Mutating a minibinder against a Calothrix protein

The target is a peptidoglycan binding-like domain-containing protein from Calothrix.

Target sequence: MLTTAINVMPTLSIHSQGDAVMLLQKMLLYFGYLTCDRITGYYGSITDMAVRNFQTDQGLVSDGVVNDETWQSLIAKLPIPC

Starting binder sequence: EEEEEEEEELEELMERAFELVLRQAGNHRRLRRFARRLFRRFLRRFRRRFRRAREEEKEELRRRFFAIFEILIDLLRVMLRALNAQQ

Predicted starting complex, target first:
Amino acid sequence: MLTTAINVMPTLSIHSQGDAVMLLQKMLLYFGYLTCDRITGYYGSITDMAVRNFQTDQGLVSDGVVNDETWQSLIAKLPIPC
Amino acid sequence: EEEEEEEEELEELMERAFELVLRQAGNHRRLRRFARRLFRRFLRRFRRRFRRAREEEKEELRRRFFAIFEILIDLLRVMLRALNAQQ
Repeated sequence: MLTTAINVMPTLSIHSQGDAVMLLQKMLLYFGYLTCDRITGYYGSITDMAVRNFQTDQGLVSDGVVNDETWQSLIAKLPIPC
Repeated sequence: EEEEEEEEELEELMERAFELVLRQAGNHRRLRRFARRLFRRFLRRFRRRFRRAREEEKEELRRRFFAIFEILIDLLRVMLRALNAQQ
């Protein structure tokens, strides 16, 4: 949606950790790809699977890498839709 | 009448949430523009959904509002930290 601001988001993948990973996990929980016990701040195999499932559902390359395109898709869905 | 009071309280809450969102963006003009556009769209969609909702659905919609709002605040905080780290 507002792609130029999204470019500041860090690229996340397996073994990433920190507050951006927690944010990612909260988004995946909200969209139904994770359960609440997975908001850990660590990008492990369960988070990797959830990201790949999200990417597949969005028509993105399902590589488990949260880059600008994946962030854009996540953020665009937040104020959505019903 | 009770619905009108609840709607006015909701609108006040939404206005204060919007102000908080802009404060979280700090002094970064691009981040403030992003936050303003994103949050205005969120509020517009929520308000529309809330008006159309049956009375029994409105409590769940309020819960969803707060859940999304917390995620949006966290998103802005992550973006702000990333922008500050680029200095």

All structures and binding outcomes here are computational predictions, and none has been measured.

Q: In round 1, what do the binder mutations H28F, M79Q and A82Q do?

A: The design ranks better and becomes the template, the basis for further mutations. In helix 3, Met79 lay against target Ala5, Val8 and Met9, whereas Gln79 hydrogen-bonds to the backbone of target Asn7 and Val8. Gln82 reaches beyond alanine's contact with target Val8 to Met9 and Pro10. Glutamine plausibly suits this stretch of available backbone, though the mutations share the credit. Loop position 28 has no lasting contact either way.

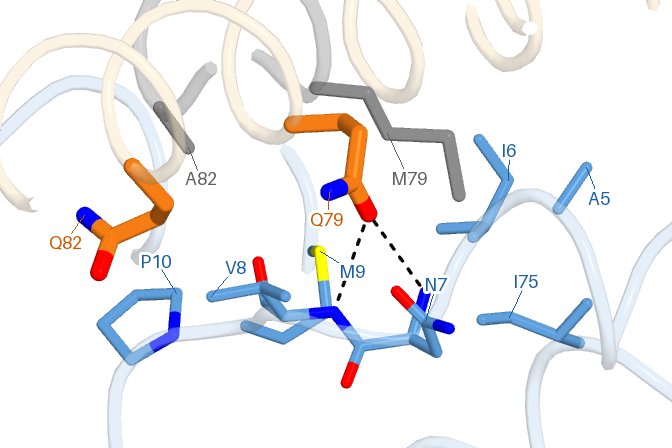
M79Q and A82Q beside target Ala5 to Pro10, with old side chains gray, new ones orange and target residues blue. Each close-up shows one of several predicted models, with close polar atoms joined by dashes; the text counts only contacts that most of the models share.

Q: Round 2 tries I68M and L72F in helix 3. What happens?

A: Predicted affinity is lower, so the template stays. Met68 keeps isoleucine's contacts with target Tyr30 and Pro79 and adds Leu78. However, Phe72 only grazes target Ile80, where leucine sat firmly, and binder Leu38 loses that residue too. The ring may fit this nonpolar patch poorly.

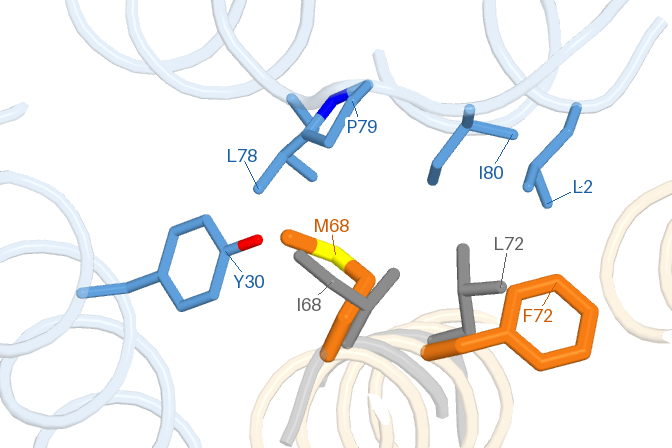
I68M and L72F near target Tyr30, Leu78, Pro79 and Ile80.

Q: How does round 3 fare with L31I, D74Y, Q79K and Q86E?

A: It ranks far worse and is dropped. The binder cannot be placed reliably, so the new contacts are unknown. Tyrosine cannot form Asp74's salt bridge to target Lys26, and lysine lacks the amide with which Gln79 bonds to the target backbone. These are likelier causes than the changes to Leu31 and Gln86, which only skimmed the target.

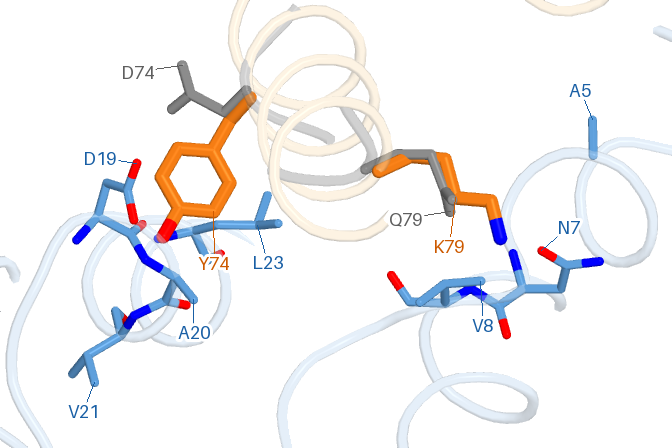
Q79K and D74Y laid onto the template's pose, near target Asn7, Val8, Asp19 and Leu23.

Q: What follows from F34L, V78N, R81N and Q86V in round 4?

A: Predicted affinity is much lower, and the template is kept. Again there is no dependable model of the complex. Val78 nestled among target Met9, Pro10, Asp19, Ala20 and Leu23, a mostly nonpolar site that probably disfavors asparagine. R81N removes the charge that paired with target Asp19. Phe34's ring against the target's N-terminus is also gone, while Gln86 had little contact to lose.

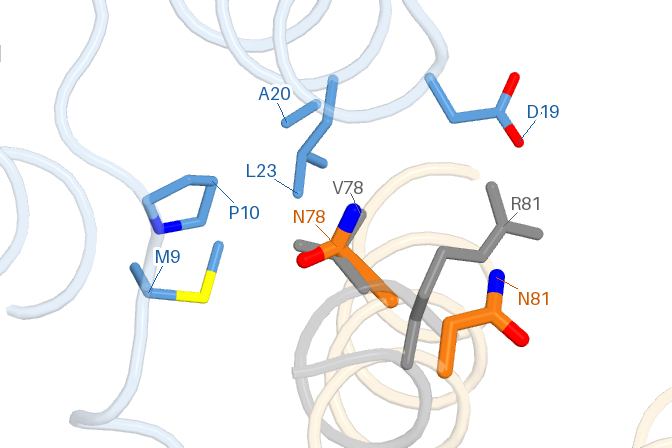
V78N and R81N near target Met9, Pro10, Asp19, Ala20 and Leu23.

Q: Round 5 combines F34Y, I71F and L83M. How does it rank?

A: Far worse, so nothing carries forward. Phe71 keeps isoleucine's partners, target Lys26, Met27, Tyr30 and Leu78, and adds Leu23. Yet binder Ile68 loses target Tyr30, hinting that the ring crowds the site. In helix 2, Tyr34 bonds to the backbone of target Met1 but gives up Leu2 and Ala5. Met83 meets target Val8 as leucine did.

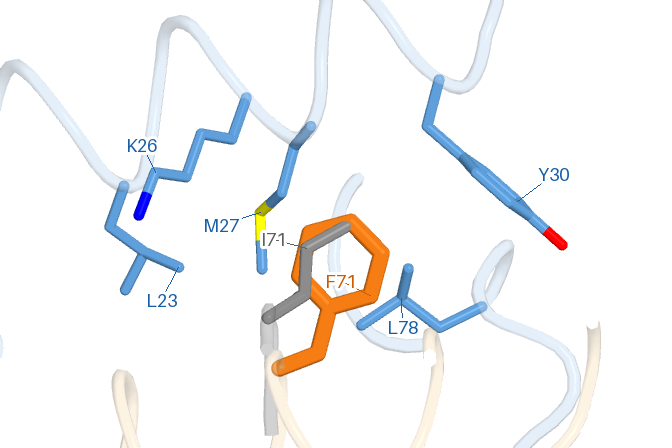
I71F among target Leu23, Lys26, Met27, Tyr30 and Leu78.

Q: What is the effect of F34N, Q79M and Q82N in round 6?

A: The design ranks about the same, and the template stands. Asn34 retains only target Met1, and Met79 trades backbone hydrogen bonds for its original nonpolar contacts. Asn82 loses target Met9 and Pro10 but bonds to the backbone of Val8, which may compensate. Neither Phe34 nor Gln79 appears indispensable.

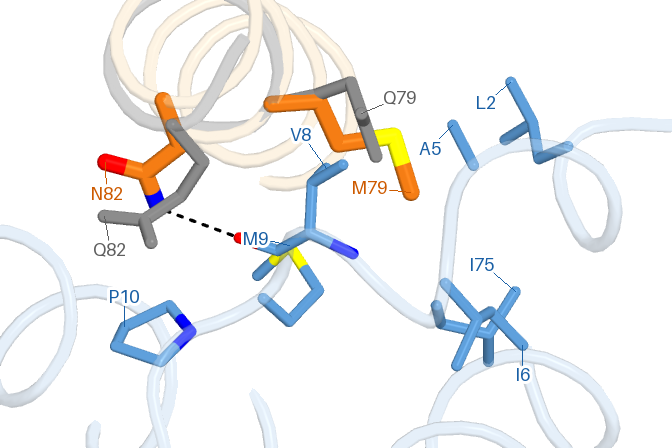
Q79M and Q82N beside target Ala5, Ile6, Val8, Met9 and Pro10.

Q: Round 7 brings R64A, I71L, L72N and Q82N. What is the result?

A: Predicted affinity falls sharply, and the variant is set aside. Ala64 loses arginine's faint contact with target Tyr30, and polar Asn72 leaves target Ile80 for Pro81. Asn82 behaves as in round 6. Leu71 meets the same target residues as isoleucine, so any cost of its different branching is not evident from the contacts. Losing the nonpolar cover on target Ile80 may contribute.

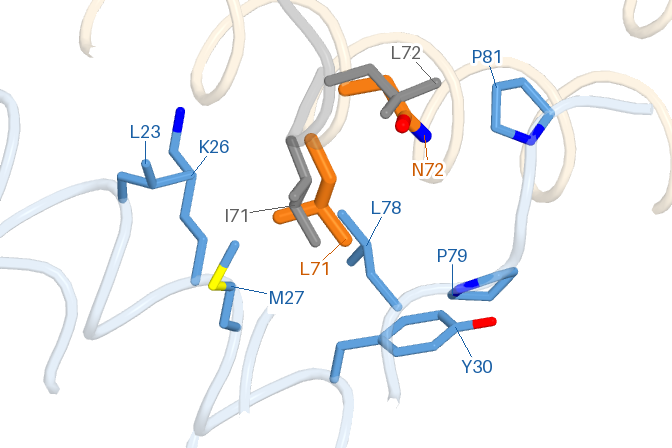
I71L and L72N near target Lys26, Met27, Tyr30, Leu78 and Pro81.

Q: How do D74E and Q82W perform in round 8?

A: The pair ranks worse and is not kept. Glu74 has aspartate's charge, but the salt bridge to target Lys26 disappears and contact with Leu23 fades, suggesting that length matters here. Trp82 rests on target Val8 and Pro10 but loses Met9, and binder Gln79 no longer bonds to target Asn7.

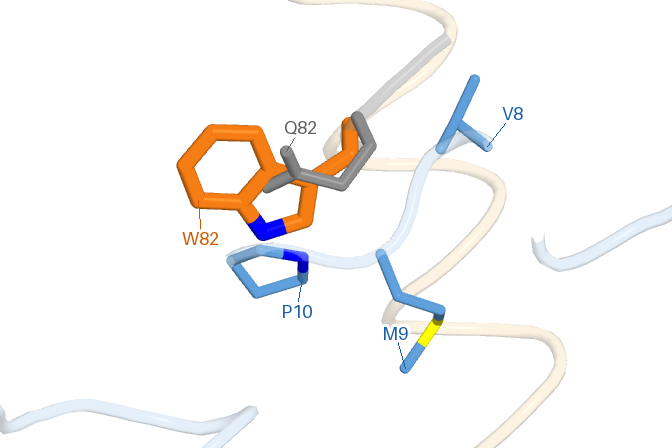
Q82W beside target Val8, Met9 and Pro10.

Q: What comes of I68L and N84E in round 9?

A: Predicted affinity is higher, and this becomes the template. Leu68 holds on to target Tyr30 and Pro79 and also reaches Ile80, while binder Ala67 gains target Tyr30. Position 84 stays clear of the target, so a closer nonpolar fit at 68 is the likelier explanation.

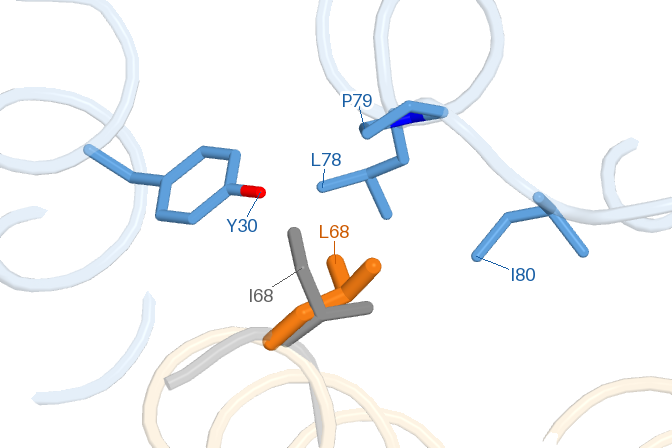
I68L near target Tyr30, Leu78, Pro79 and Ile80.

Q: Round 10 tests R64F and R77N. Where does it land?

A: It ranks level with the template, which remains in place. Arg64 lay against target Tyr30 and hydrogen-bonded to it. Phe64 also lies there, bonding through its own backbone, and adds target Pro79. Either large side chain seems acceptable. Position 77 has no persistent contact before or after.

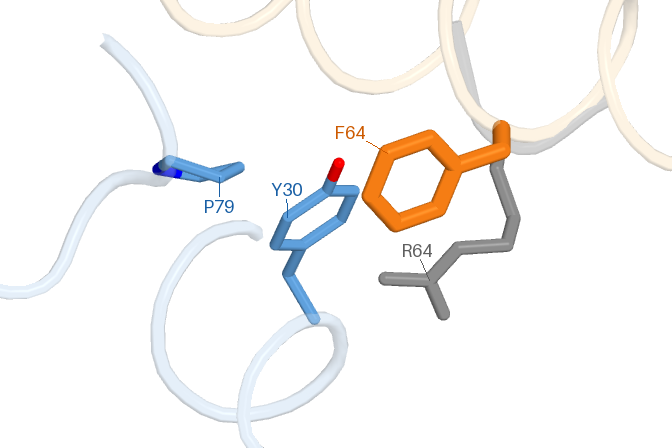
R64F beside target Tyr30 and Pro79.

Q: What do L31F, F34H, R81H and L83N do in round 11?

A: They rank worse and are discarded. His81 loses arginine's salt bridge to target Asp19, as might be expected of a shorter, mostly neutral side chain. His34 moves from the target's N-terminus to Ile6, and Phe31 stays marginal. Asn83 bonds to the backbone of target Ala5, but binder Gln79 loses its backbone bonds, so the exchange seems unfavorable overall.

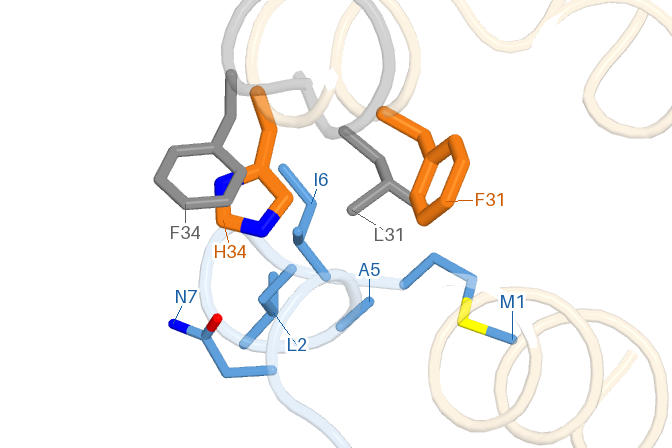
F34H and L31F near target Met1, Leu2, Ala5, Ile6 and Asn7.

Q: Round 12 introduces L38I, L68I and R77K. How does it compare?

A: Predicted affinity is lower, leaving the template unchanged. Both leucines leaned on target Ile80. Ile38, in helix 2, merely brushes it, and Ile68 no longer reaches it, while Lys77 stays out of contact. As in round 9, leucine's shape appears to suit the target's C-terminal loop better.

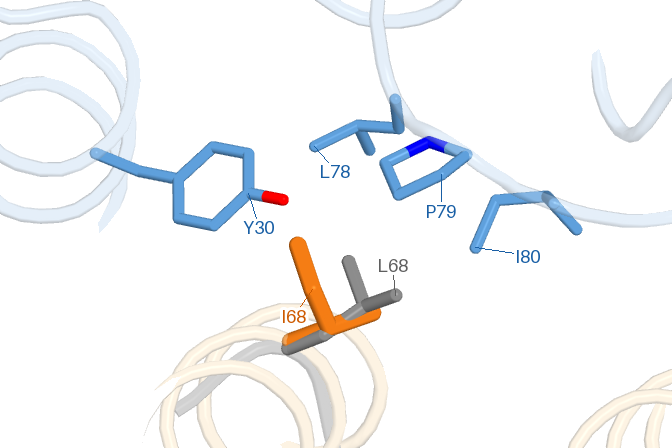
L68I near target Tyr30, Leu78, Pro79 and Ile80.

Q: What happens with L38E and I71V in round 13?

A: The design ranks far worse and goes no further. Glu38 puts a charge where leucine covered target Ile80, and it loses that contact. The smaller Val71 keeps target Lys26, Met27 and Leu78 but falls short of Tyr30. Binder Leu68 also loses target Ile80, so both nonpolar patches are probably weakened.

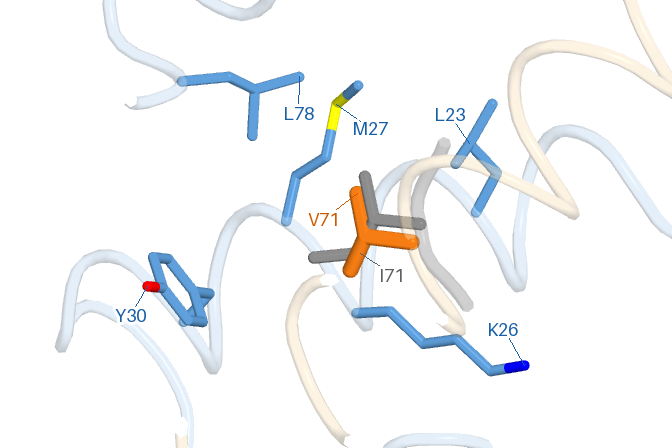
I71V among target Lys26, Met27, Tyr30 and Leu78.

Q: Round 14 makes F34R, R45Y, A67L and L75Y. What is the outcome?

A: It ranks better, and all four mutations enter the template. In helix 3, Tyr75 keeps leucine's contacts with target Leu23 and Ile75, adds Met9 and Cys82, and hydrogen-bonds to Asn7. Its ring and hydroxyl seem to suit a nonpolar site with a polar rim. Leu67 extends alanine's contact with target Tyr30 to Lys26 and Leu29, and binder Glu70 gains a salt bridge to target Lys26.

In helix 2, Arg34 leaves the target's N-terminus to bond with Asn7 and the backbone of Cys82. Tyr45 trades arginine's bond to the backbone of target Pro79 for nonpolar contact with Pro79 and Ile80, although binder Leu68 and Leu72 lose the latter. No single mutation can be given the credit.

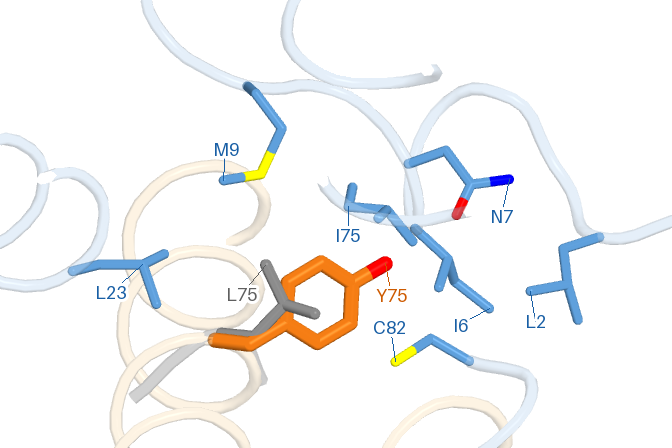
L75Y among target Asn7, Met9, Leu23, Ile75 and Cys82.

Q: How does round 15 turn out with R30L, E70S, I71D and Q82E?

A: Predicted affinity is far lower, with no trustworthy placement of the binder, and the template stays. Asp71 would bury a charge beside target Met27, Tyr30 and Leu78, which is probably costly. Serine cannot keep Glu70's salt bridge to target Lys26. Replacing Arg30 and Gln82 may also disturb their contacts with target Thr3 and Pro10, respectively.

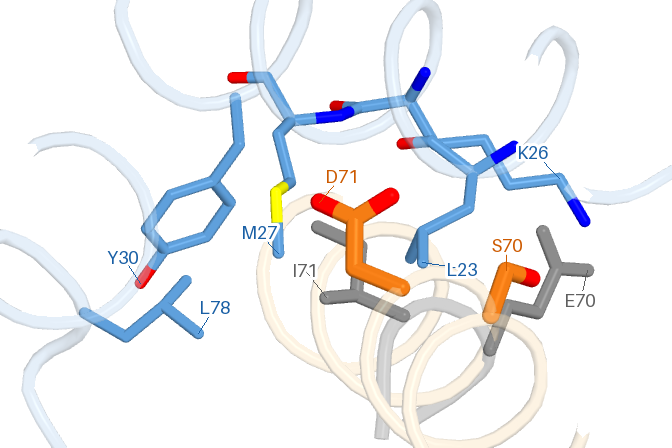
I71D and E70S laid onto the template's pose, near target Lys26, Met27, Tyr30 and Leu78.

Q: What do Q24E and Q86M bring in round 16?

A: Predicted affinity is essentially unchanged, and neither is adopted. Position 24, in helix 1, stays off the target. At the binder's far end, Gln86 and Met86 both just skim target Val8, so little seems to be at stake.

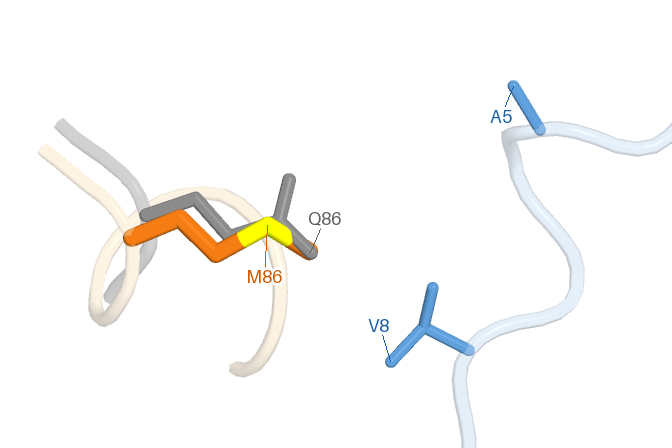
Q86M near target Ala5 and Val8.

Q: Round 17 tries E9A, V21F and R54P. How does it do?

A: It ranks about equally, so the template holds. Positions 9 and 21 in helix 1 and 54 in a loop make no lasting target contact in either form. Binder Arg34 loses its hydrogen bonds while Gln82 gains a bond to the backbone of target Val8, shifts that may offset each other.

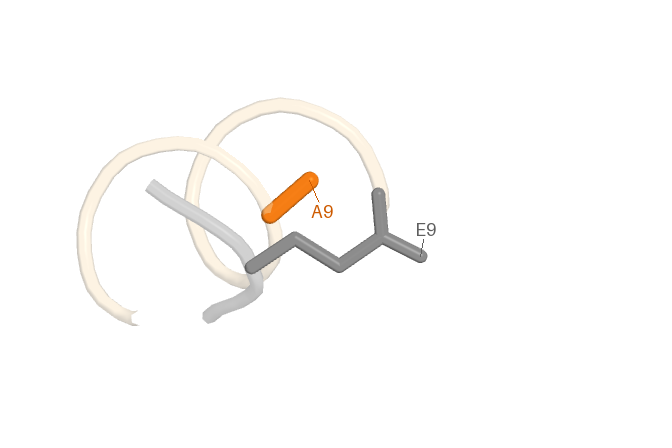
E9A, with no target residue close enough to be drawn.

Q: What results from R29P, R30E and F46V in round 18?

A: The ranking hardly moves, and the template is retained. Of these helix 2 residues, only Arg30 met the target, at Thr3. Glu30 gives up that contact, which therefore looks dispensable.

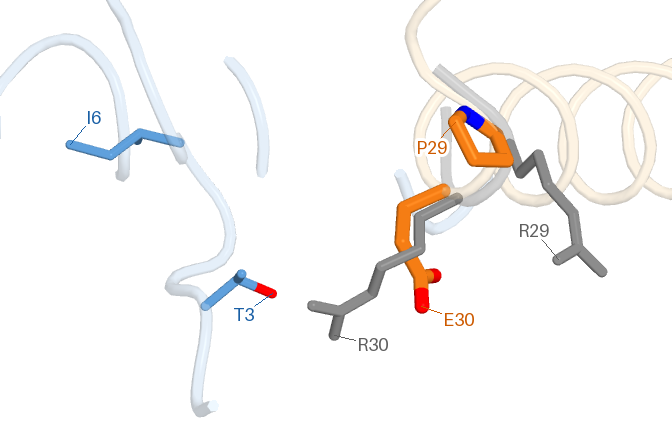
R30E and R29P near target Thr3 and Ile6.

The best design overall comes from round 14 and ranks far better than the start, with a confidently predicted interface. It carries H28F, F34R, R45Y, A67L, I68L, L75Y, M79Q, A82Q and N84E.

Final binder sequence: EEEEEEEEELEELMERAFELVLRQAGNFRRLRRRARRLFRRFLRYFRRRFRRAREEEKEELRRRFFLLFEILIDYLRVQLRQLEAQQ

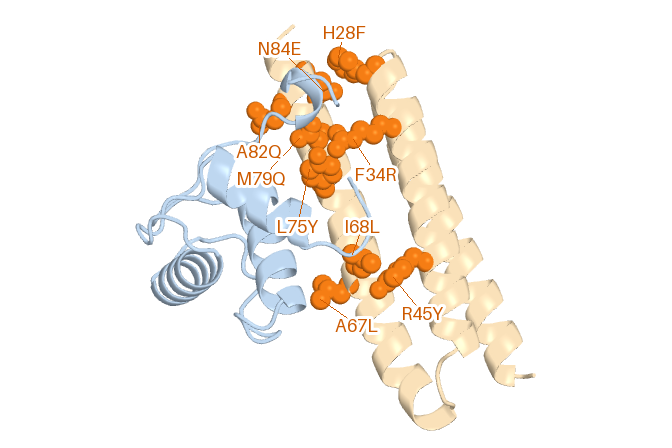
The final complex, with the target pale blue, the binder pale orange and side chains that differ from the start as orange spheres.

The predictions favor a nonpolar core along binder helix 3. Ile71 sits against target Met27, Tyr30 and Leu78, flanked by leucines at 67 and 68. Tyr75 and the compact Val78 cover target Met9 and Leu23. Around this core, they favor complementary charges: Glu70 and Asp74 facing target Lys26, and Arg81 facing target Asp19.

Binder Gln79 and Arg34 offer hydrogen bonds around target Asn7, though both positions tolerate alternatives. From helix 2, Leu38 and Tyr45 cover the target's C-terminal loop, while changes tried in helix 1 make little difference.

The predictions argue against polar or charged side chains at binder positions 38, 71, 72 and 78, and against breaking the salt bridges. Replacing Ile71 looks especially risky, since every variant that does so ranks far worse, even with another nonpolar residue. Each round combines mutations, so these preferences remain inferences.